The target is a sulfotransferase family protein from Oscillatoriales.

Target sequence: MKNNIVVLWSHPRSISTAFERMMMNRGDFKILHEPFAYVYYVLEKKGLPTGMIIDPEHPTQFEDIKNHILNCSPQQHVFLKDMAYHCYEYLVKDESFLQKLVNTFIIRDPAKSIPSYYFLDHNITKNEIGYQQQYYLFEKIIELSGEIPVVIDADDLQSDPEAIIASYCKKINIKFLRSALQWRSSYNQQWDVWKIWHADVASSSKIYSGSINQYEKNVTNNDIIRELYDYSLPFYKKMYQHRIVPDSTKILEKLAR

Starting minibinder: LTEKEKAMAKFGFKYEDHMESVNIVFAKILKNGNPESVSQFKFLIKRFEELEKEYNEIEKKFS

Co-folded model of the target and the binder:
């Protein structure tokens, strides 16, 4: 019996890292965090994002990363979260690899993701927003499999994680595990640490009092955000119509008509 | 899931999404201490205080 290789194809600011954490909490999957980022940022030298710590022993060639992933699956189930734009040209040329994966997708309304990204980094490119390559990969997978892969809407996930994750598990034929959603109560310790850091930072004479208000800049009031939104929206919409809609949500929608 | 477990699951996704932003900004501060990054961190910590309040309200409601 073969172990599954499940991939969550994401785009920036889609809450995919929280989903990855949930999969880690299951305990039955080996978790790989964006292994193909090394193709894009290290091999192809596409401008390393702030916060990415490079492991010098991590493979950078697509074939080596692919083989690492495939070599993990005989031992246990593998889950990875990655972005199509990291390795799109390699993926679409390797149809046999794509067919070995349980390909799944997470998307977020670009009216929410792009302002969140802009808050973190004003130097957003159309390629690195990720919607176009994510959609093209989605279409390629339909072409190869003849089936529509699982799509999660991030807002639905945040609103009703149990229903969305139960549907996700059913569609990819894995057990729903309540333990994956039982978040630990270590939050108080982290809050104390962050409060100390905030106090230290606030007392610095270098603290800029005119800080950027998160989400103050949005689609309605910022030309850069609007241009990126208009570019991304068609790709988002085409995937959104295929999103998981749990049975309880379908009932409520019918009643609202 | 129980009603407490449902509330905690929703909180958990919100918390982890926020922590991703915090970790990104913190990495910027460690790298070069940019004043803009410090202001971003200050803003995110205020939102972290709102999350702490929400967590405590969930615990109180189901105690």
């Amino acid at each position: 019996m073969k172990n599954n290789i499940v991939v969550l194809w994401s785009h920036p600011r889609s809450i995919s890292t929280a989903f990855e954490r949930m999969m880690m909490n299951r305990g039955d999957f080996k978790i790989l965090h964006e292994p193909f980022a090394y193709v894009y940022y290290v091999l192809e030298k596409k401008g390393l994002p702030t916060g990415m710590i490079i492991d010098p022993e991590h493979p950078t060639q697509f074939e080596d990363i692919k083989n690492h992933i495939l070599n993990c699956s005989p031992q246990q189930h593998v889950f990875l979260k990655d972005m199509a734009y990291h390795c799109y040209e390699y993926l679409v040329k390797d149809e046999s690899f794509l067919q070995k994966l349980v390909n799944t997708f997470i998307i977020r309304d670009p009216a929410k993701s792009i302002p969140s990204y802009y808050f973190l980094d004003h130097n957003i490119t159309k390629n690195e927003i990720g919607y176009q390559q994510q959609y093209y990969l989605f279409e390629k997978i339909i072409e190869l499999s003849g089936e529509i892969p699982v799509v999660i809407d991030a807002d639905d996930l945040q609103s009703d994680p149990e229903a969305i994750i139960a549907s996700y598990c059913k569609k990819i034929n894995i057990k729903f595990l309540r333990s994956a959603l039982q978040w630990r109560s270590s939050y108080n310790q982290q809050w104390d640490v962050w409060k100390i850091w905030h106090a230290d930072v606030a007392s610095s004479s270098k603290i800029y009092s005119g800080s950027i208000n998160q989400y103050e800049k949005n689609v309605t009031n910022n030309d850069i955000i609007r241009e990126l939104y208009d570019y991304s929206l068609p790709f988002y919409k085409k995937m959104y119509q295929h999103r998981i809609v749990p049975d309880s949500t379908k009932i409520l929608e019918k009643l609202a008509r | 899931l129980t009603e407490k477990e449902k509330a905690m699951a929703k909180f958990g996704f919100k918390y982890e999404d926020h922590m991703e932003s915090v970790n990104i900004v913190f990495a910027k501060i460690l790298k070069n201490g940019n004043p803009e990054s410090v202001s971003q961190f200050k803003f995110l910590i205020k939102r972290f205080e709102e999350l702490e309040k929400e967590y405590n309200e969930i615990e109180k409601k189901f105690s």

Every structure and binding effect described here was computed, and none was measured.

## Candidate 1: positions 9, 41, 43 and 47

The binder received histidine in place of Ala9, tyrosine in place of Phe41, and methionines in place of Phe43 and Arg47. The calculation disfavored the set. Tyr41 hydrogen-bonded to the target's His198 but left its Trp194 and Trp197, while Met43 kept only the target's Phe119. His9 gained a backbone hydrogen bond, and the binder's Glu5 lost a salt bridge. Reduced aromatic contact may have mattered, though no swap was isolated.

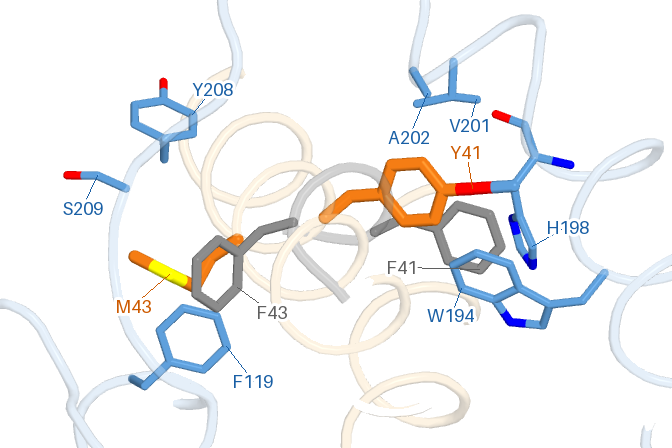
Methionine in place of Phe43 and tyrosine in place of Phe41 near the target's Phe119, Trp194 and His198, with old side chains gray, new ones orange and target residues blue. Dashes in these pictures mark polar contacts in a single prediction; some don't hold up in repeat predictions, and the text doesn't count them.

## Candidate 2: positions 8, 9, 14 and 55

Leucine in place of Met8, glutamate in place of Ala9, tyrosine in place of Lys14 and glutamine in place of Tyr55 were together expected to hurt. The binder could not be placed reliably, so the new contacts were unknown. Ala9 had rested against the target's Pro161 and Leu181, and Tyr55 against its Tyr187 and Trp191. Polar replacements might suit those nonpolar surfaces poorly.

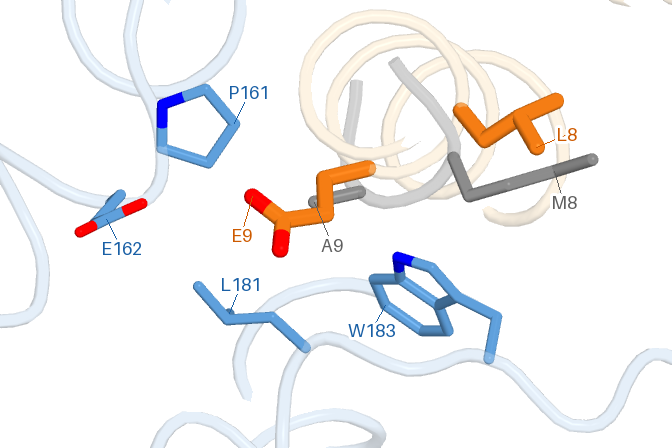
Glutamate in place of Ala9 and leucine in place of Met8, with the target's Pro161, Leu181 and Trp183.

## Candidate 3: position 10

Valine in place of Lys10, in the first helix, made no clear predicted difference. Lysine had touched the target's Ser159 and Pro161, and valine kept only the proline. The positive charge appeared dispensable.

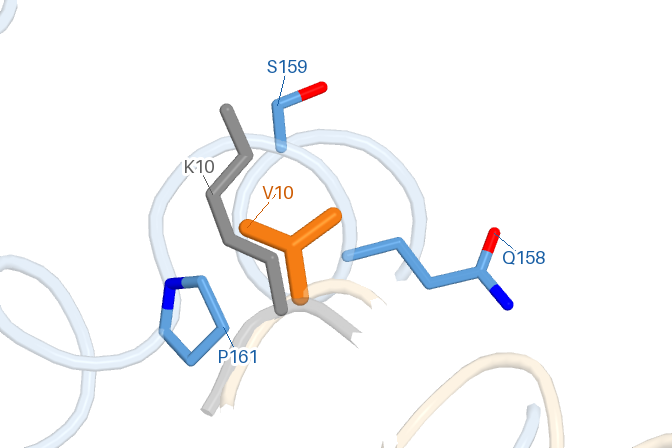
Valine in place of Lys10, beside the target's Ser159 and Pro161.

## Candidate 4: position 45

With glutamate in place of Ile45, in the second helix, the prediction stayed about level. Isoleucine had leaned on the target's His198. Glutamate hydrogen-bonded to it and reached the target's Trp194, which the binder's Met19 no longer touched. Gains and losses may have canceled.

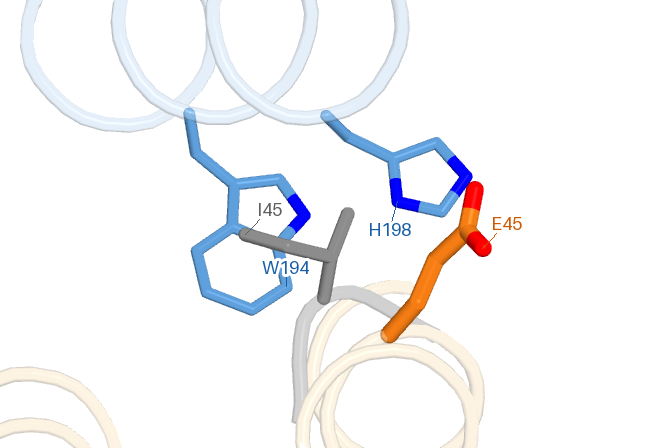
Glutamate in place of Ile45, with the target's Trp194 and His198.

## Candidate 5: positions 1, 5, 13 and 40

This candidate carried methionine in place of Leu1, serine in place of Glu5, glutamate in place of Phe13 and leucine in place of Gln40. It was disfavored by the calculation.

Phe13 had filled a hydrophobic pocket that included the target's Met22, Leu157, Ile165, Leu181 and Trp183. Glutamate lost most of those contacts, and the binder shifted. A charge in that pocket was a likely problem, but Met1 also lost its hold, Ser5 could not form the salt bridge to the target's Arg178, and Leu40 gave up a hydrogen bond to the target's Phe119 backbone.

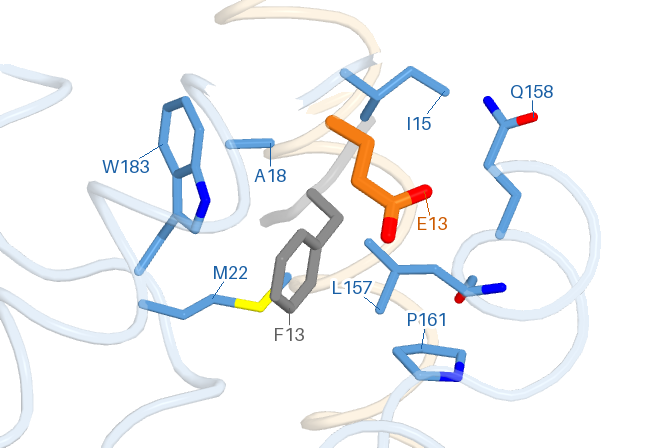
Glutamate in place of Phe13, among the target's Ile15, Ala18, Met22, Leu157 and Trp183.

## Candidate 6: position 38

Tyrosine in place of Val38 was expected to help, and this candidate became the incumbent. Valine, in the second helix, had only grazed the target's Val201 and Ile207, and tyrosine merely brushed Val201. These contacts did not explain the gain.

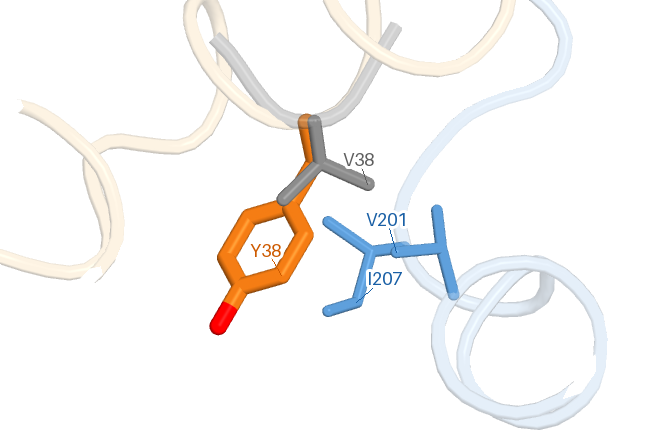
Tyrosine in place of Val38, near the target's Val201 and Ile207.

## Candidate 7: position 11

Tryptophan in place of Phe11 came out roughly even with the incumbent in the calculation. Phenylalanine had lain against the target's Tyr187, whereas the larger ring found no lasting partner. That contact was apparently not essential.

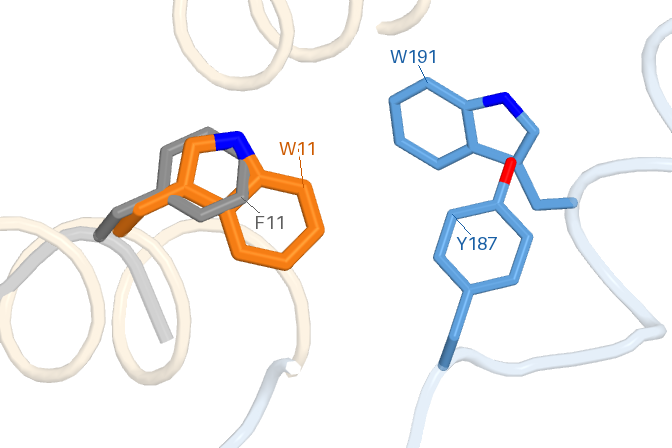
Tryptophan in place of Phe11, with the target's Tyr187 and Trp191.

## Candidate 8: positions 1, 11, 40 and 52

The swaps were lysine in place of Leu1, asparagine in place of Phe11, leucine in place of Gln40 and tryptophan in place of Glu52. Their combined effect was expected to hurt. Lys1 and Asn11 made no stable contact, and Leu40 again lacked the hydrogen bond to the target's Phe119. Trp52 traded the target's Trp191 and a salt bridge with its Lys195 for contact with its Asn188. Any of these losses could have contributed.

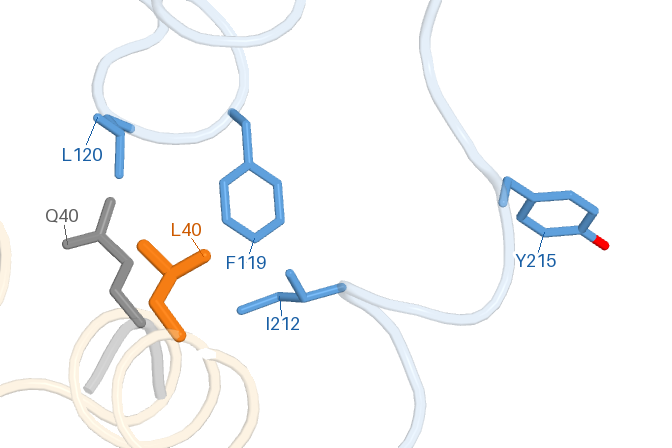
Leucine in place of Gln40, near the target's Phe119, Leu120 and Tyr215.

## Candidate 9: positions 1, 10, 26 and 36

Phenylalanine in place of Leu1, arginine in place of Lys10, histidine in place of Phe26 and isoleucine in place of Glu36 left predicted binding about unchanged. Phe1 added the target's Phe176, Arg10 kept lysine's partners, and Ile36 formed backbone hydrogen bonds with the target's Lys206 and Tyr208. Perhaps offsetting this, His26 nearly lost the target's Trp197, and the binder's Asp17 lost a salt bridge.

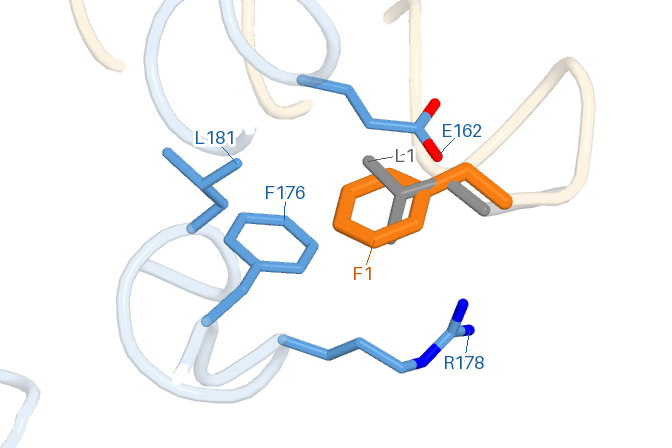
Phenylalanine in place of Leu1, with the target's Glu162, Phe176, Arg178 and Leu181.

## Candidate 10: position 40

The calculation disfavored phenylalanine in place of Gln40. The ring touched the target's Phe119 and Tyr215, as glutamine had, but could not hydrogen-bond to the Phe119 backbone. Both leucine candidates had lost the same bond. This lone swap was better evidence that the amide mattered, probably by satisfying a polar backbone group amid aromatic side chains.

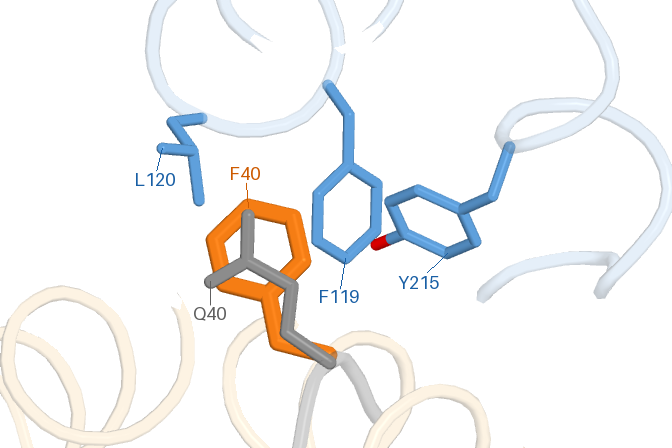
Phenylalanine in place of Gln40, beside the target's Phe119, Leu120 and Tyr215.

## Candidate 11: position 30

Tyrosine in place of Leu30 was neutral in the calculation. Neither side chain, late in the first helix, engaged the target consistently, which probably explained the indifference.

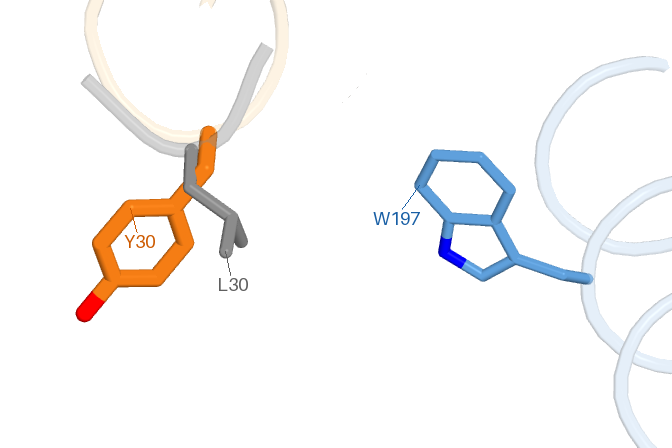
Tyrosine in place of Leu30, with the target's Trp197.

## Candidate 12: position 26

No clear change was predicted for tyrosine in place of Phe26. The ring stayed against the target's Trp197 and added a hydrogen bond to it, while the binder's Ile45 lost the target's Trp194. An extra hydrogen bond did not guarantee a gain.

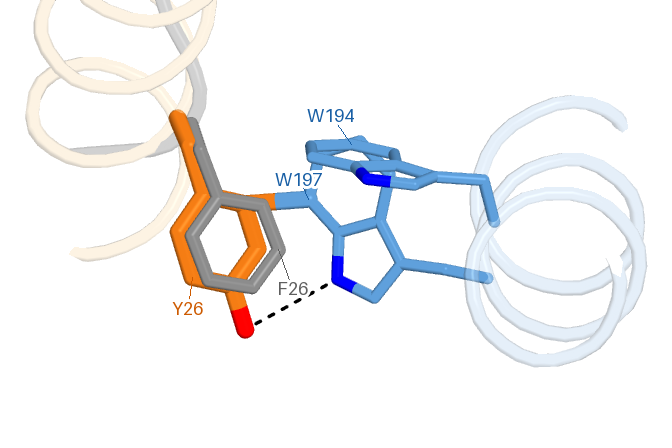
Tyrosine in place of Phe26, near the target's Trp194 and Trp197.

## Candidate 13: position 21

Methionine in place of Ser21 was favored by the calculation and joined Tyr38 in the incumbent. Serine, midway along the first helix, had hydrogen-bonded to the target's Arg13. Methionine instead lay along that arginine and extended to the target's Phe119 and Leu120. The long, flexible side chain probably covered enough nonpolar surface to outweigh the lost bond.

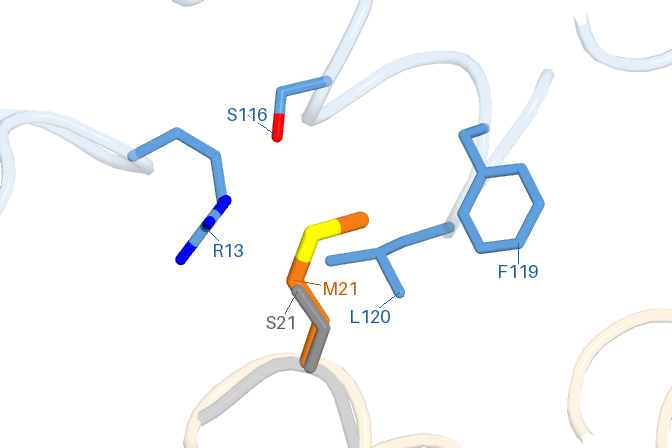
Methionine in place of Ser21, among the target's Arg13, Ser116, Phe119 and Leu120.

## Candidate 14: positions 1, 26, 47 and 48

Valine in place of Leu1, leucine in place of Phe26, glutamine in place of Arg47 and leucine in place of Phe48 were together expected to help. All four entered the incumbent.

Arg47 had lacked a steady partner, but Gln47 touched the target's Ile212 and hydrogen-bonded to its Gln214 backbone. Leu48 kept the target's Trp191 and Trp194, and the binder's Met21 reached further, to the target's Ser116 and Tyr215. Val1 and Leu26 both lost contact. The new interactions were plausible contributors, but no single swap could be credited.

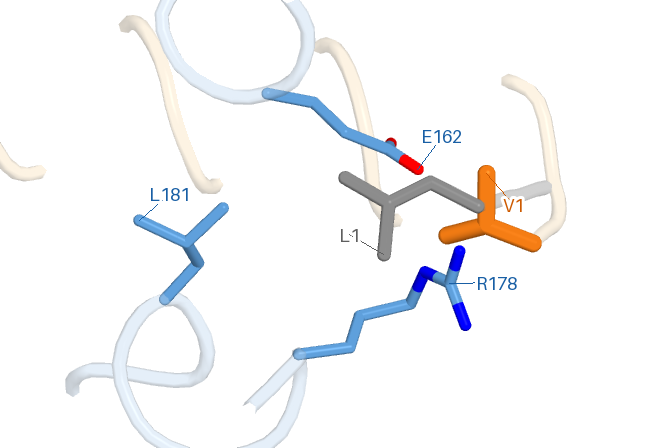
Valine in place of Leu1, with the target's Glu162, Arg178 and Leu181.

## Candidate 15: position 42

Alanine in place of Lys42 was expected neither to help nor to hurt, so lysine stayed. It had touched the target's Val201 and hydrogen-bonded to its Ser204, whereas alanine met only its Tyr208. The lysine contacts seemed replaceable.

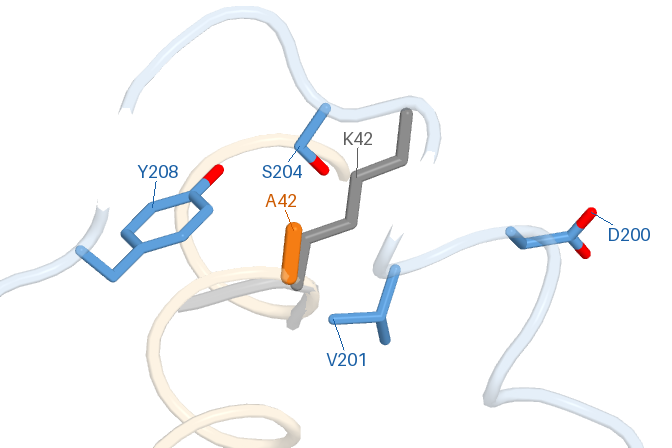
Alanine in place of Lys42, near the target's Val201, Ser204 and Tyr208.

## What the predictions favor

Candidate 14 was the best overall, with a confidently modeled interface and far better predicted binding than the start. Its new residues were Val1, Met21, Leu26, Tyr38, Gln47 and Leu48.

Final minibinder: VTEKEKAMAKFGFKYEDHMEMVNIVLAKILKNGNPESYSQFKFLIKQLEELEKEYNEIEKKFS

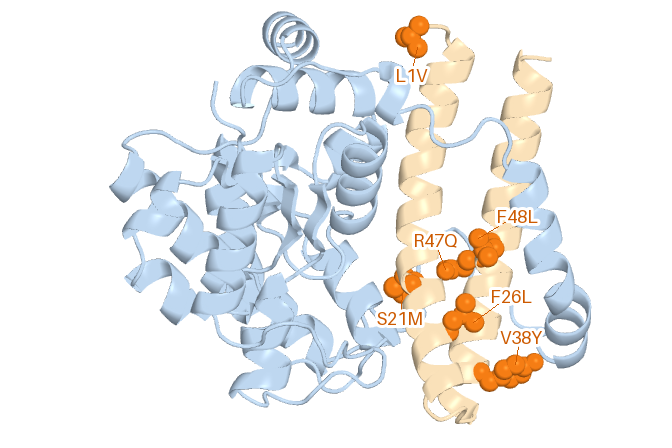
The whole final complex, with the target pale blue, the binder pale orange and side chains that differ from the start as orange spheres.

The clearest predicted preferences came from single swaps. Around the target's Phe119, the calculation favored a long nonpolar side chain at binder position 21 and a hydrogen-bonding glutamine at 40. It also favored tyrosine at 38, which in the final model hydrogen-bonded to the target's Asp200, although that bond was not evident when the swap was made.

Support for the rest came from combined swaps or contacts alone. Binder Phe13 filled the hydrophobic pocket, while Tyr15, Phe41, Leu48 and Tyr55 covered the target's aromatic stretch from Tyr187 to Trp197. Binder Asp17 and Glu20 paired with the target's Arg13, and Glu16 with its Arg184. Gln47 supplied another bond to the target's backbone. Binder positions 10, 11, 26, 30, 42 and 45 tolerated at least one substitution.

The predictions argued against a hydrophobic residue at binder position 40 and, less directly, against charge at 9 or 13 and against giving up the aromatic contacts at 41, 43 and 55.